Student: The target is a STAS/SEC14 domain-containing protein from Bacteroidota, possibly one domain of it. The site is awkward: greasy leucine, isoleucine, phenylalanine and proline side chains sit beside serines, an asparagine and acidic groups. A binder has to bury oily surface there without leaving polar groups unsatisfied.
Target sequence: MFKSLKYSFCTINVYNSFVISSINEGFHLTPDKNKVLEEIANDYFSNNPFAYISHRKHSYSVDPSIYLQTSKIKNLIGMAVVAEVPLAKGNAQIEKLFLDKPFEIFSSLDDAIKWAKSLTADE
Starting binder, a 64-residue minibinder: MNIFDLYKLLEIFEKENKGKPHFDEINKIFEENIEIVKKSGGDEKAIEEVYHQMKYYIKFYKKQ

This is the structural model for those sequences.
């Protein structure tokens, strides 16, 4: 892990070819929060491919219009959701329909990291 | 709010969005999410989450 970034609504841990995001309990994910991901993509990855891992220890609602902007982040090449509770899995299955990039749902963080590394060819 | 509010909103979703892209898949998942909330005892936070999620999709499809 190169960096741990703390925001009012989440914590984002930055790695060589992926990030792990944990949204704080009580928040909804809306398009205005997409600016944080855009900044990370630019500041930490520049033109290098990276994957975004959403680690959902709790469930939360996501405004699907966020994915219109997320799909436009060129060096974001895939998204993984780690759904530790059934409602988070159900919500992620709907969200998968709206991201125009590879999107996979896992029950363990280790499997999501393995997938993210395979997607970015991280050595 | 309570579980009956979820069923009422699901009825609105069906009426307003039938025939929209991914409707069948999303409708089935919303039905499954309501059942998950029921089986977990109808926790108020879970009810509010599913309610807000359905509202986001109703609003999203109105703009299409």
């Amino acid at each position: 892990m190169f960096k741990s970034l703390k925001y009012s609504f989440c914590t984002i841990n930055v790695y060589n070819s992926f990030v792990i995001s944990s949204i704080n309990e009580g928040f909804h994910l809306t398009p205005d929060k997409n600016k944080v991901l855009e900044e990370i993509a630019n500041d930490y990855f520049s033109n290098n491919p990276f994957a975004y891992i959403s680690h959902r220890k709790h469930s939360y609602s996501v405004d699907p219009s966020i994915y219109l902007q997320t799909s436009k982040i060129k060096n974001l090449i895939g998204m993984a959701v780690v759904a530790e509770v059934p409602l988070a899995k159900g919500n992620a299955q709907i969200e998968k329909l709206f991201l125009d990039k590879p999107f996979e749902i896992f029950s363990s963080l280790d499997d999501a990291i393995k997938w993210a590394k395979s997607l970015t060819a991280d050595e | 709010m309570n579980i009956f509010d979820l069923y009422k909103l699901l009825e609105i979703f069906e009426k307003e969005n039938k025939g929209k892209p991914h409707f069948d898949e999303i409708n089935k998942i919303f039905e499954e999410n309501i059942e998950i909330v029921k089986k977990s005892g109808g926790d108020e936070k879970a009810i509010e989450e599913v309610y807000h999620q359905m509202k986001y999709y109703i609003k999203f499809y109105k703009k299409q």
How does the starting binder meet that surface?

Tutor: With two helices. On helix 2, Ile26, Ile29 and Phe30 cover the target's Ile94 region, while Asn33 and Ile36 reach its Leu87 and Pro86. On helix 3, Glu49 and Gln53 handle the polar stretch from Ser59 to Val62, and Tyr56, Tyr57 and Phe60 lie near Pro64. Both the shapes and the verdicts we discuss come from structure prediction; nobody has measured them. Each mutant is compared with the parent, the best design so far, and replaces it only if it is predicted to be better.

Student: The first mutant combines Ile29Phe with Phe60Pro. What is at stake?

Tutor: In the parent, Ile29 rests on the target's Gly90, Gln93 and Ile94, and Phe60 covers its Pro64, Ser65 and Phe98. The pair is strongly disfavored by the calculation, so the parent stays. The model gives no trustworthy placement for either new side chain. Proline tends to break helices, which may be part of the trouble, but the two substitutions can't be separated.

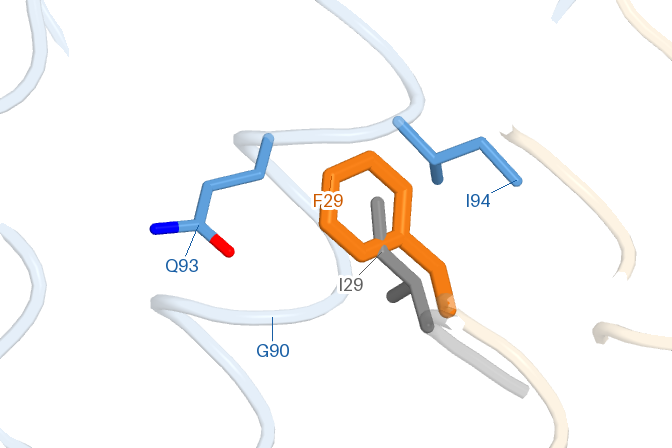
Ile29Phe near the target's Gly90, Gln93 and Ile94, with the old side chain gray, the new one orange and the target's residues blue. Throughout, dashed lines are the polar contacts of just the one model drawn; a bond that most other predictions lack is treated as absent in the text.

Student: Next come His22Glu, Glu25Ala, Ile29Phe and Phe30Tyr together. What do those residues do beforehand?

Tutor: His22 sits in the loop before helix 2 and touches the target's Leu97, which Glu25 only grazes. Ile29 has the contacts just described, and Phe30 lies against the target's Ile94. This mutant is predicted to weaken binding, though less drastically than the first, and the parent is kept. Its contacts can't be read with confidence. A negative charge at 22, beside a leucine, is one plausible cost among four changes.

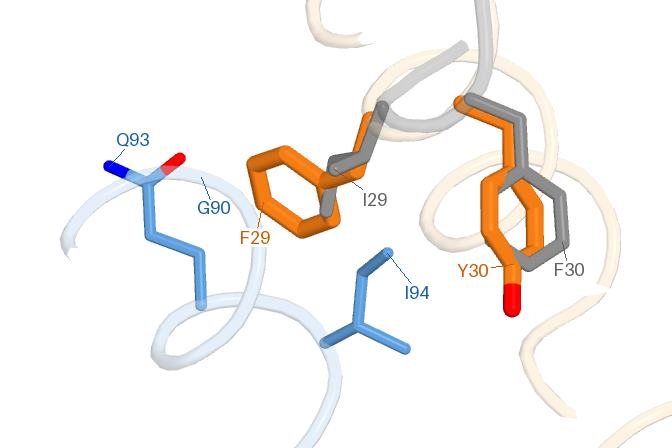
Ile29Phe and Phe30Tyr near the target's Gly90, Gln93 and Ile94.

Student: What about Asn33Thr with Ile36Leu?

Tutor: Asn33 packs against the target's Leu87 and hydrogen-bonds to its Asn91; Ile36 sits on its Pro86. The predicted effect is negative, so neither substitution is carried forward. Leu36 still covers Pro86, but Thr33 has only faint contact with Leu87 and Gly90, and the bond to Asn91 is gone. Threonine's shorter side chain probably reaches less well.

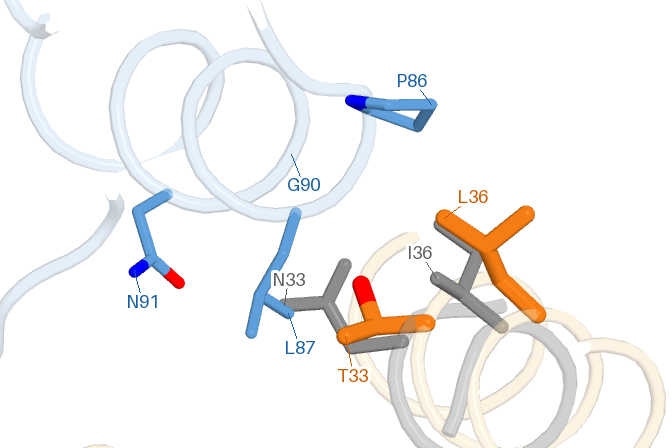
Asn33Thr and Ile36Leu near the target's Pro86, Leu87, Gly90 and Asn91.

Student: Now a mutant with Ile26Tyr, Ile36Met, Tyr57Ile and Tyr61Arg. Which contacts does it put at risk?

Tutor: Ile26 is packed among the target's Ile94, Leu97 and Phe98. Tyr57, on helix 3, covers its Pro64, Ile94 and Phe98, Ile36 holds Pro86, and Tyr61 makes only slight contact with Phe98. Affinity is expected to fall sharply, and the parent is unchanged. No reliable pose shows where the new side chains go. Swapping isoleucine and tyrosine between 26 and 57 changes the size of both side chains, which may spoil the fit.

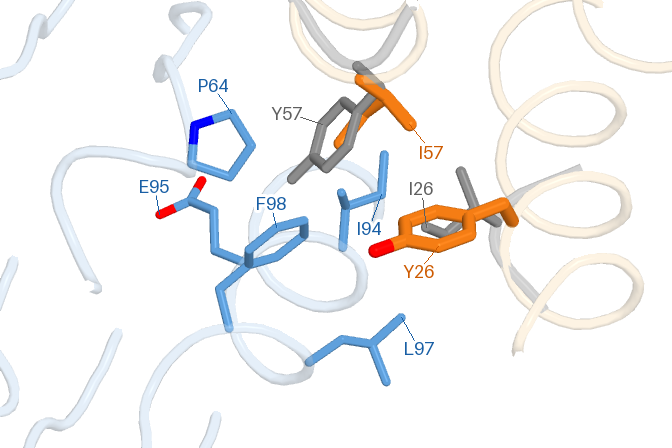
Ile26Tyr and Tyr57Ile near the target's Pro64, Ile94, Glu95, Leu97 and Phe98.

Student: The following one has His22Lys, Ile26Pro, Phe30Val and Phe60Ala. All four residues touch the target, don't they?

Tutor: They do: His22 meets Leu97, Ile26 the Ile94, Leu97 and Phe98 cluster, Phe30 Ile94, and Phe60 the patch of Pro64, Ser65 and Phe98. The modelled interaction gets much weaker, and the parent survives. The new arrangement is too uncertain to interpret. The likely reason is lost greasy surface, since alanine and valine are both smaller than phenylalanine, though a proline within helix 2 could also hurt.

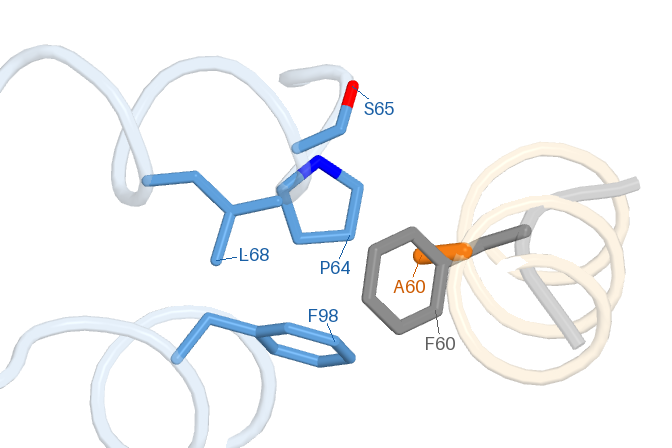
Phe60Ala near the target's Pro64, Ser65, Leu68 and Phe98.

Student: Then Ile29Thr, Ala46Val, Gln53His and Phe60Leu. Does Ala46 matter at this stage?

Tutor: Not directly, as it has no lasting contact with the target. Gln53 does: its side chain hydrogen-bonds to the backbone of the target's Val62. Ile29 and Phe60 hold their usual greasy patches. The calculation comes out heavily against this mutant, so the parent remains. With no dependable pose, the contacts explain little; threonine is more polar than isoleucine, which may cost something at 29.

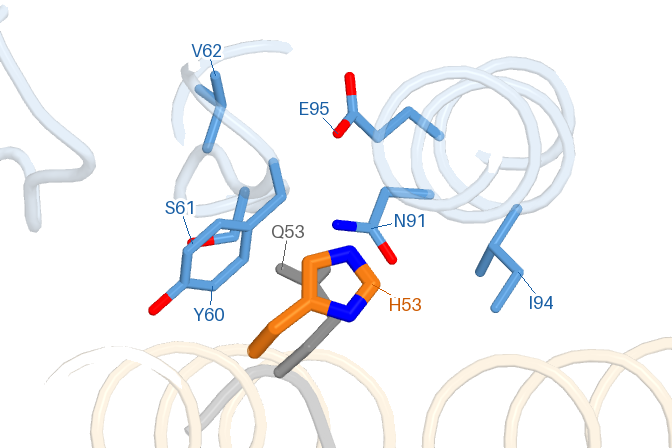
Gln53His near the target's Tyr60, Ser61, Val62, Asn91, Ile94 and Glu95.

Student: Phe30Lys and Gln53Tyr come as a pair. What would they replace?

Tutor: They replace Phe30's contact with the target's Ile94 and Gln53's bond to the Val62 backbone. Binding is predicted to weaken greatly, and both substitutions are dropped. Neither new side chain is placed convincingly. A charged lysine is a poor match for an isoleucine, so position 30 is a reasonable suspect, but tyrosine at 53 may share the blame.

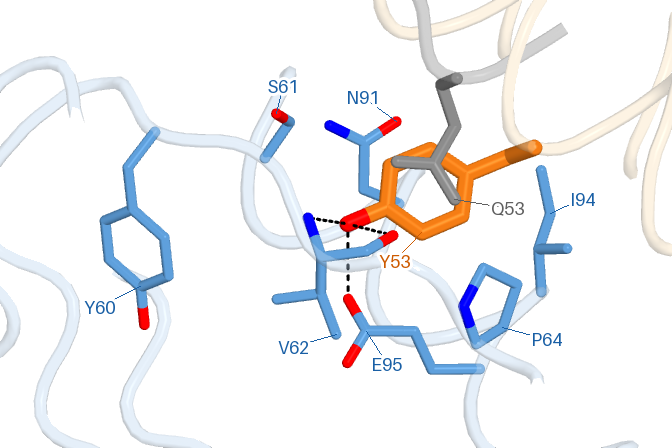
Gln53Tyr near the target's Tyr60, Ser61, Val62, Pro64, Asn91, Ile94 and Glu95.

Student: The same two positions change again, now as Phe30Pro and Gln53Asn. Asparagine looks close to glutamine; is the swap tolerated?

Tutor: The parent's contacts are the same two, to Ile94 and to the Val62 backbone. The predicted effect is strongly negative, and the parent holds. The modelled side chains can't be trusted in detail. Asparagine is shorter than glutamine, and proline is unfriendly to a helix; either could matter, and this mutant doesn't tell them apart.

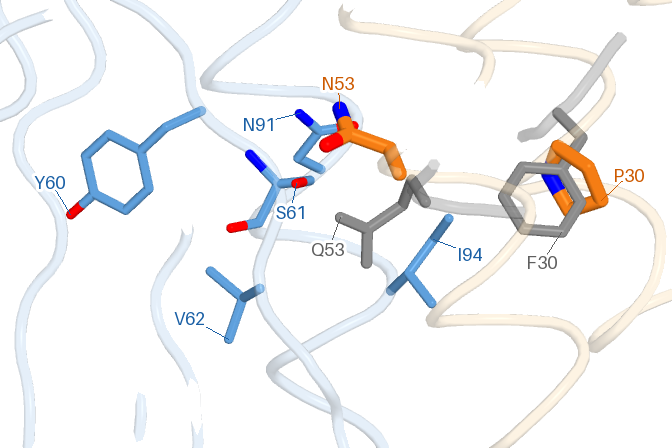
Gln53Asn and Phe30Pro near the target's Tyr60, Ser61, Val62, Asn91 and Ile94, with the mutant laid onto the earlier design's pose.

Student: Here is a bulkier idea, Phe30Tyr with Asn33Phe. What does Asn33 offer that phenylalanine can't?

Tutor: A hydrogen bond to the target's Asn91, alongside its packing on Leu87. Phe30 again lies on Ile94. The mutant is disfavored, plainly rather than severely, and isn't adopted. Tyr30 keeps its contact, Phe33 spreads over Leu87, Gly90 and Asn91, and His22 even gains Phe98. More contact doesn't rescue the prediction, perhaps because phenylalanine can't hydrogen-bond to Asn91 through its side chain.

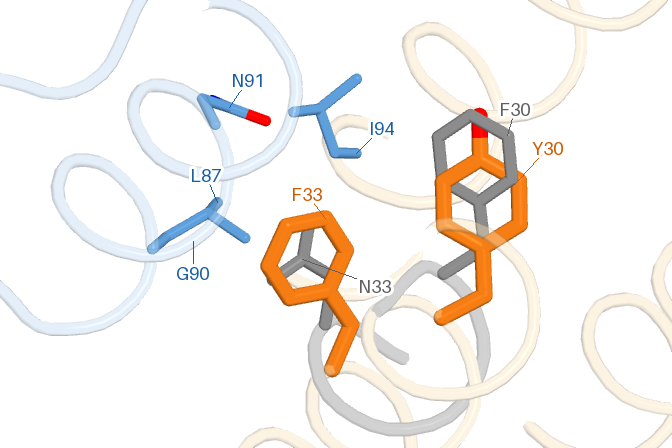
Asn33Phe and Phe30Tyr near the target's Leu87, Gly90, Asn91 and Ile94.

Student: Position 33 changes once more, as Asn33Gln, together with Ala46Met. How do these compare?

Tutor: Asn33 starts with Leu87 and Asn91, and Ala46 with nothing steady. This time the mutant is predicted to strengthen binding, so both substitutions enter the parent. Gln33 keeps the bond to Asn91, adds one to the backbone of Leu87 and also packs on Gly90. Met46 now covers Leu87, while Ile36 loses Pro86. Glutamine's extra length and methionine's larger greasy side chain both plausibly help; their shares are unknown.

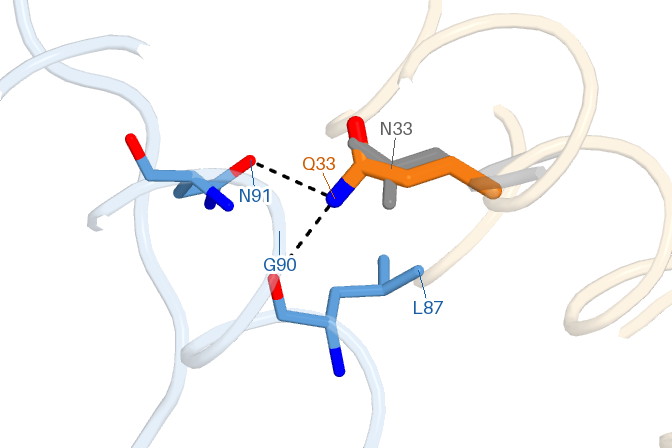
Asn33Gln near the target's Leu87, Gly90 and Asn91.

Student: On that new parent, Ile29Val is combined with Tyr57Arg. Could arginine exploit the acidic Glu95 nearby?

Tutor: Tyr57 starts out packed on Pro64, Ile94 and Phe98, and Ile29 on Gly90, Gln93 and Ile94. Affinity is expected to drop a great deal, so the parent stands. Arg57 does form a salt bridge with the target's Glu95, but it gives up Pro64 and Phe98. Val29 retains all its partners. The new charge pair apparently doesn't repay the lost greasy contact, though Ile29Val may contribute.

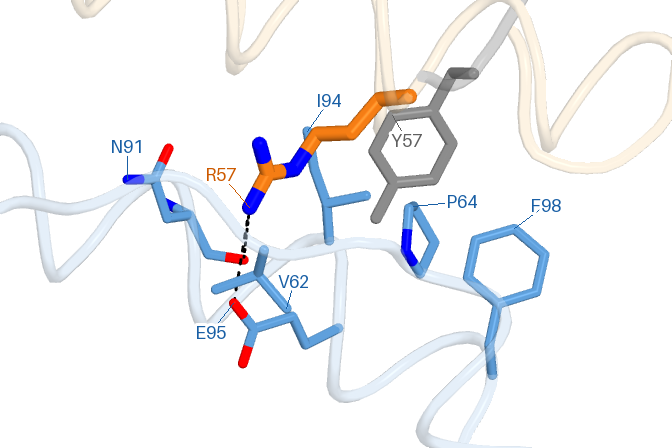
Tyr57Arg near the target's Val62, Pro64, Asn91, Ile94, Glu95 and Phe98.

Student: Next are Tyr56Leu and Lys63Arg. What does Tyr56 touch?

Tutor: It packs on the target's Ser61, Val62 and Asp63, whereas the binder's Lys63 has no steady partner. The calculation favors this mutant, which becomes the parent. Oddly, Leu56 is seen touching only Ser61, and Arg63 still makes no steady contact. The contacts therefore don't account for the gain.

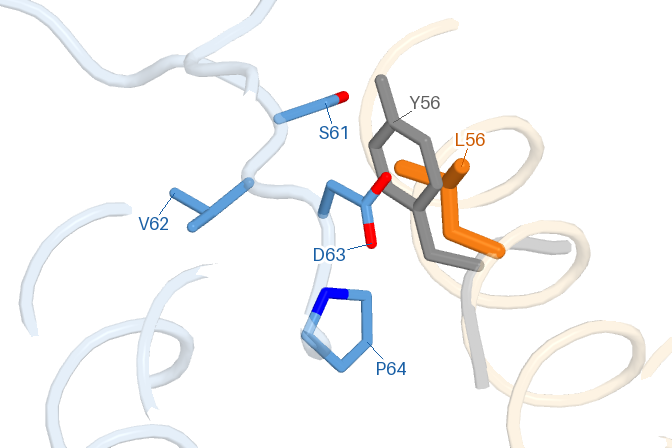
Tyr56Leu near the target's Ser61, Val62, Asp63 and Pro64.

Student: Gln53Tyr returns, now beside Ile29Tyr. Does the altered parent make a difference?

Tutor: Gln53 now packs on Ser61 as well as bonding to the Val62 backbone, and Ile29 keeps its three partners. The modelled interaction still becomes far weaker, and the parent is retained. Tyr53 finds Ser61, Asn91 and Ile94 and hydrogen-bonds to Glu95, but the Val62 bond disappears. Tyr29 keeps only Ile94. Tyrosine's bulk probably suits neither spot, though the two aren't tested apart.

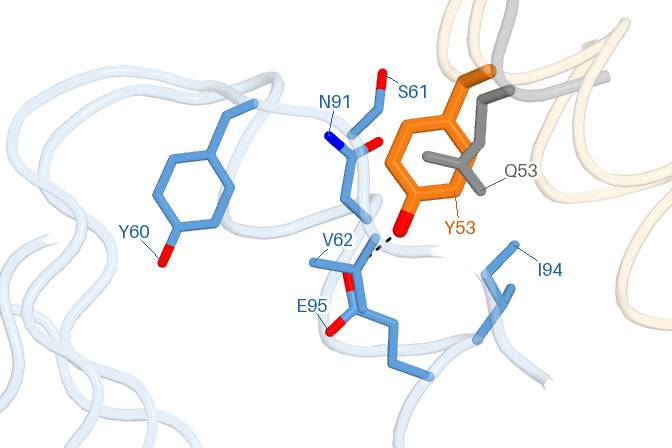
Gln53Tyr near the target's Tyr60, Ser61, Val62, Asn91, Ile94 and Glu95.

Student: What of Ile29Met with Lys45Arg, which look like mild changes?

Tutor: Lys45 works inside the binder, in a salt bridge with the binder's own Glu25; Ile29 faces the target as before. Despite appearances, the mutant is strongly disfavored and set aside. Arg45 preserves the internal salt bridge, but Met29 loses Gln93, Phe30 lets go of Ile94, and His22 loses its hydrogen bond to the Leu97 backbone. Methionine's different size and shape may disturb the packing, yet the size of the drop isn't fully explained.

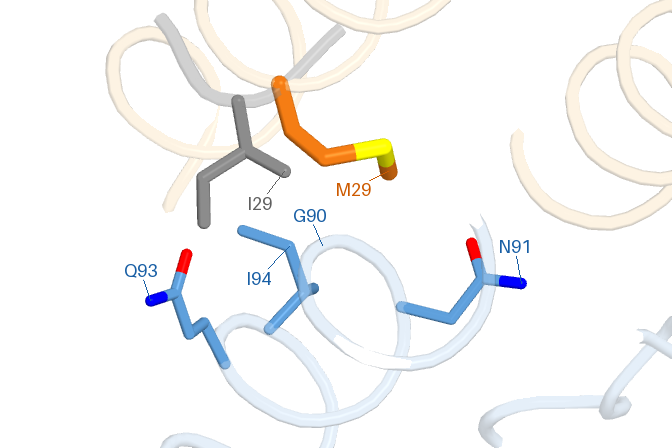
Ile29Met near the target's Gly90, Asn91, Gln93 and Ile94.

Student: A larger set follows: Gln33Ala, Ile36Trp, Lys45Tyr and Gln53Trp. What do they displace?

Tutor: Gln33's bonds to Asn91 and the Leu87 backbone, Ile36's packing on Pro86 and Leu87, the internal Lys45 salt bridge, and Gln53's contacts with Ser61 and Val62. A large loss of affinity is predicted, and the parent carries on. The model is unsure of the resulting pose. Alanine can't replace glutamine's side-chain hydrogen bonds, which is one likely cost among several.

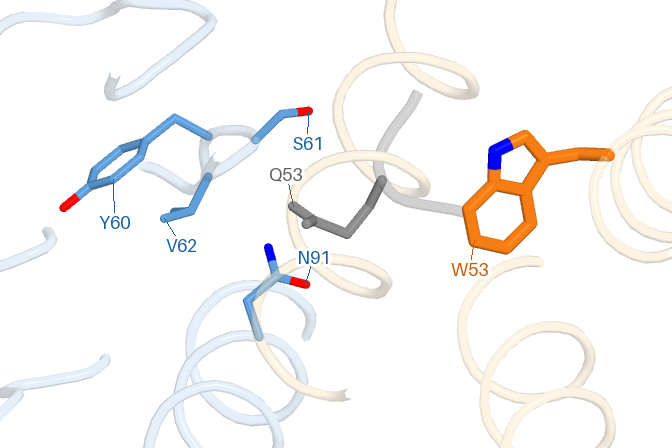
Gln53Trp near the target's Tyr60, Ser61, Val62 and Asn91, with the mutant laid onto the earlier design's pose.

Student: Phe60Arg and Tyr61Leu are neighbors near the end of helix 3. Which one carries more contact?

Tutor: Phe60, which covers Pro64, Ser65 and Phe98; Tyr61 merely skims Phe98. The predicted effect is severely negative, leaving the parent as it is. No firm contacts can be assigned to the new residues. Putting a charge where an aromatic ring meets greasy surface is the probable problem.

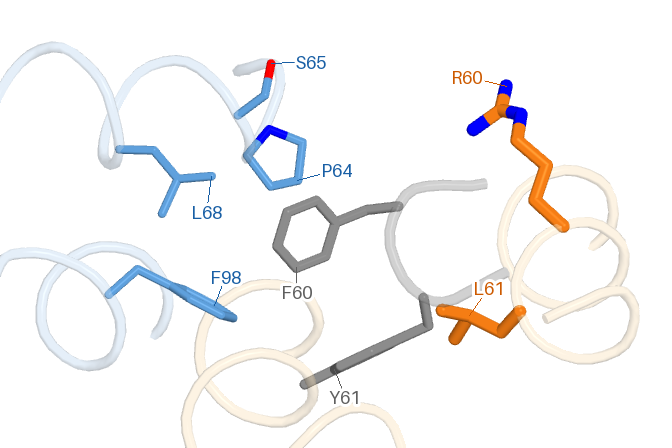
Phe60Arg and Tyr61Leu near the target's Pro64, Ser65, Leu68 and Phe98, with the mutant laid onto the earlier design's pose.

Student: Met46Leu and Phe60Leu keep both positions greasy. Is that enough?

Tutor: Met46 lies on Leu87, and Phe60 on its familiar trio. It isn't enough: binding is predicted to weaken markedly, and the parent persists. Leu46 still meets Leu87, and Leu60 keeps Pro64 and Phe98 but loses Ser65. Leucine is smaller than phenylalanine and has no aromatic ring, which may matter at 60, although Met46Leu can't be cleared.

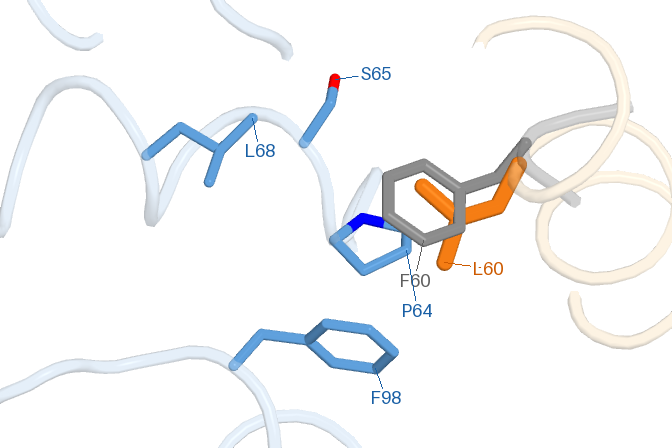
Phe60Leu near the target's Pro64, Ser65, Leu68 and Phe98.

Student: Now Leu6Val, Glu25Gln, Asn27Tyr and Gln53Glu. Do Leu6 and Asn27 touch the target?

Tutor: Neither does so steadily. Glu25 barely reaches Leu97, while Gln53 has Ser61 and the Val62 backbone. The mutant is expected to enhance affinity, and all four substitutions join the parent. Gln25 now packs on Leu97, perhaps helped by losing its charge. Glu53 trades the Val62 bond for one to Ser61 and packs on Asn91. Val6 and Tyr27 still lack steady contacts, so their part is unclear.

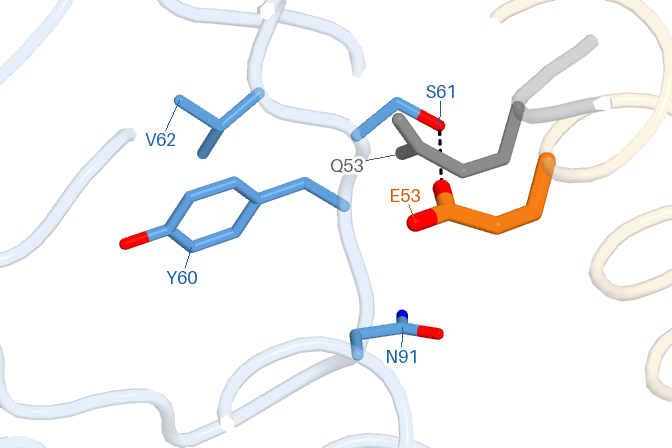
Gln53Glu near the target's Tyr60, Ser61, Val62 and Asn91.

Student: So which design is the overall best?

Tutor: This last one, predicted to bind far more strongly than the starting binder. In its model, Arg63 also forms a salt bridge with the target's Asp63.
Best design: MNIFDVYKLLEIFEKENKGKPHFDQIYKIFEEQIEIVKKSGGDEKMIEEVYHEMKLYIKFYKRQ

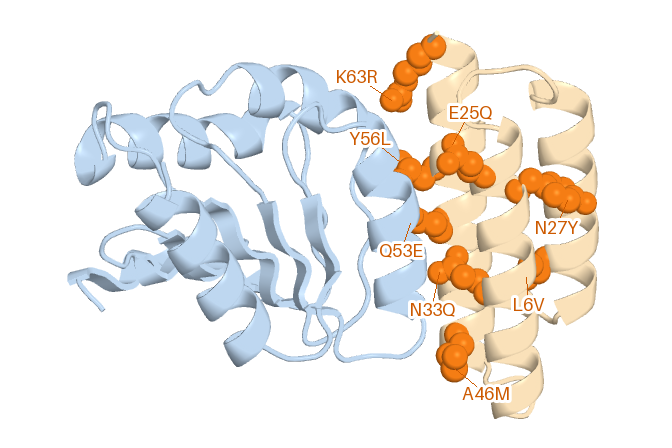
The whole complex, with the target pale blue, the binder pale orange, and the side chains that differ from the start as orange spheres.

Student: What, then, does this target want from a binder?

Tutor: The predictions favor a greasy core kept largely as it began. Ile26 and Ile29 serve the target's Ile94 region, and every replacement tried at either position sits in a disfavored mutant, even valine or methionine at 29. Phe30, Tyr57 and Phe60 look best left aromatic: small, charged or helix-breaking replacements there all come with losses, and so does leucine at 60. Even tyrosine at 30 appears only in disfavored mutants. Ile36 also seems best unchanged.

Around that core, position 33 wants a side chain long enough to bond to Asn91 and the Leu87 backbone, so glutamine is preferred over asparagine, threonine, phenylalanine or alanine. Methionine at 46 adds greasy cover for Leu87. Position 53 favors glutamine or glutamate near Ser61; tyrosine, tryptophan, histidine and asparagine all fall in losing mutants. Leucine at 56 and an uncharged glutamine at 25 are compatible with gains.

The doubt is that every mutant combines substitutions, so these are patterns, not proofs for single residues. The safest reading is to avoid prolines in the helices, charges against the greasy patch and bulky rings at 53, and to treat a new contact as no guarantee of a better prediction.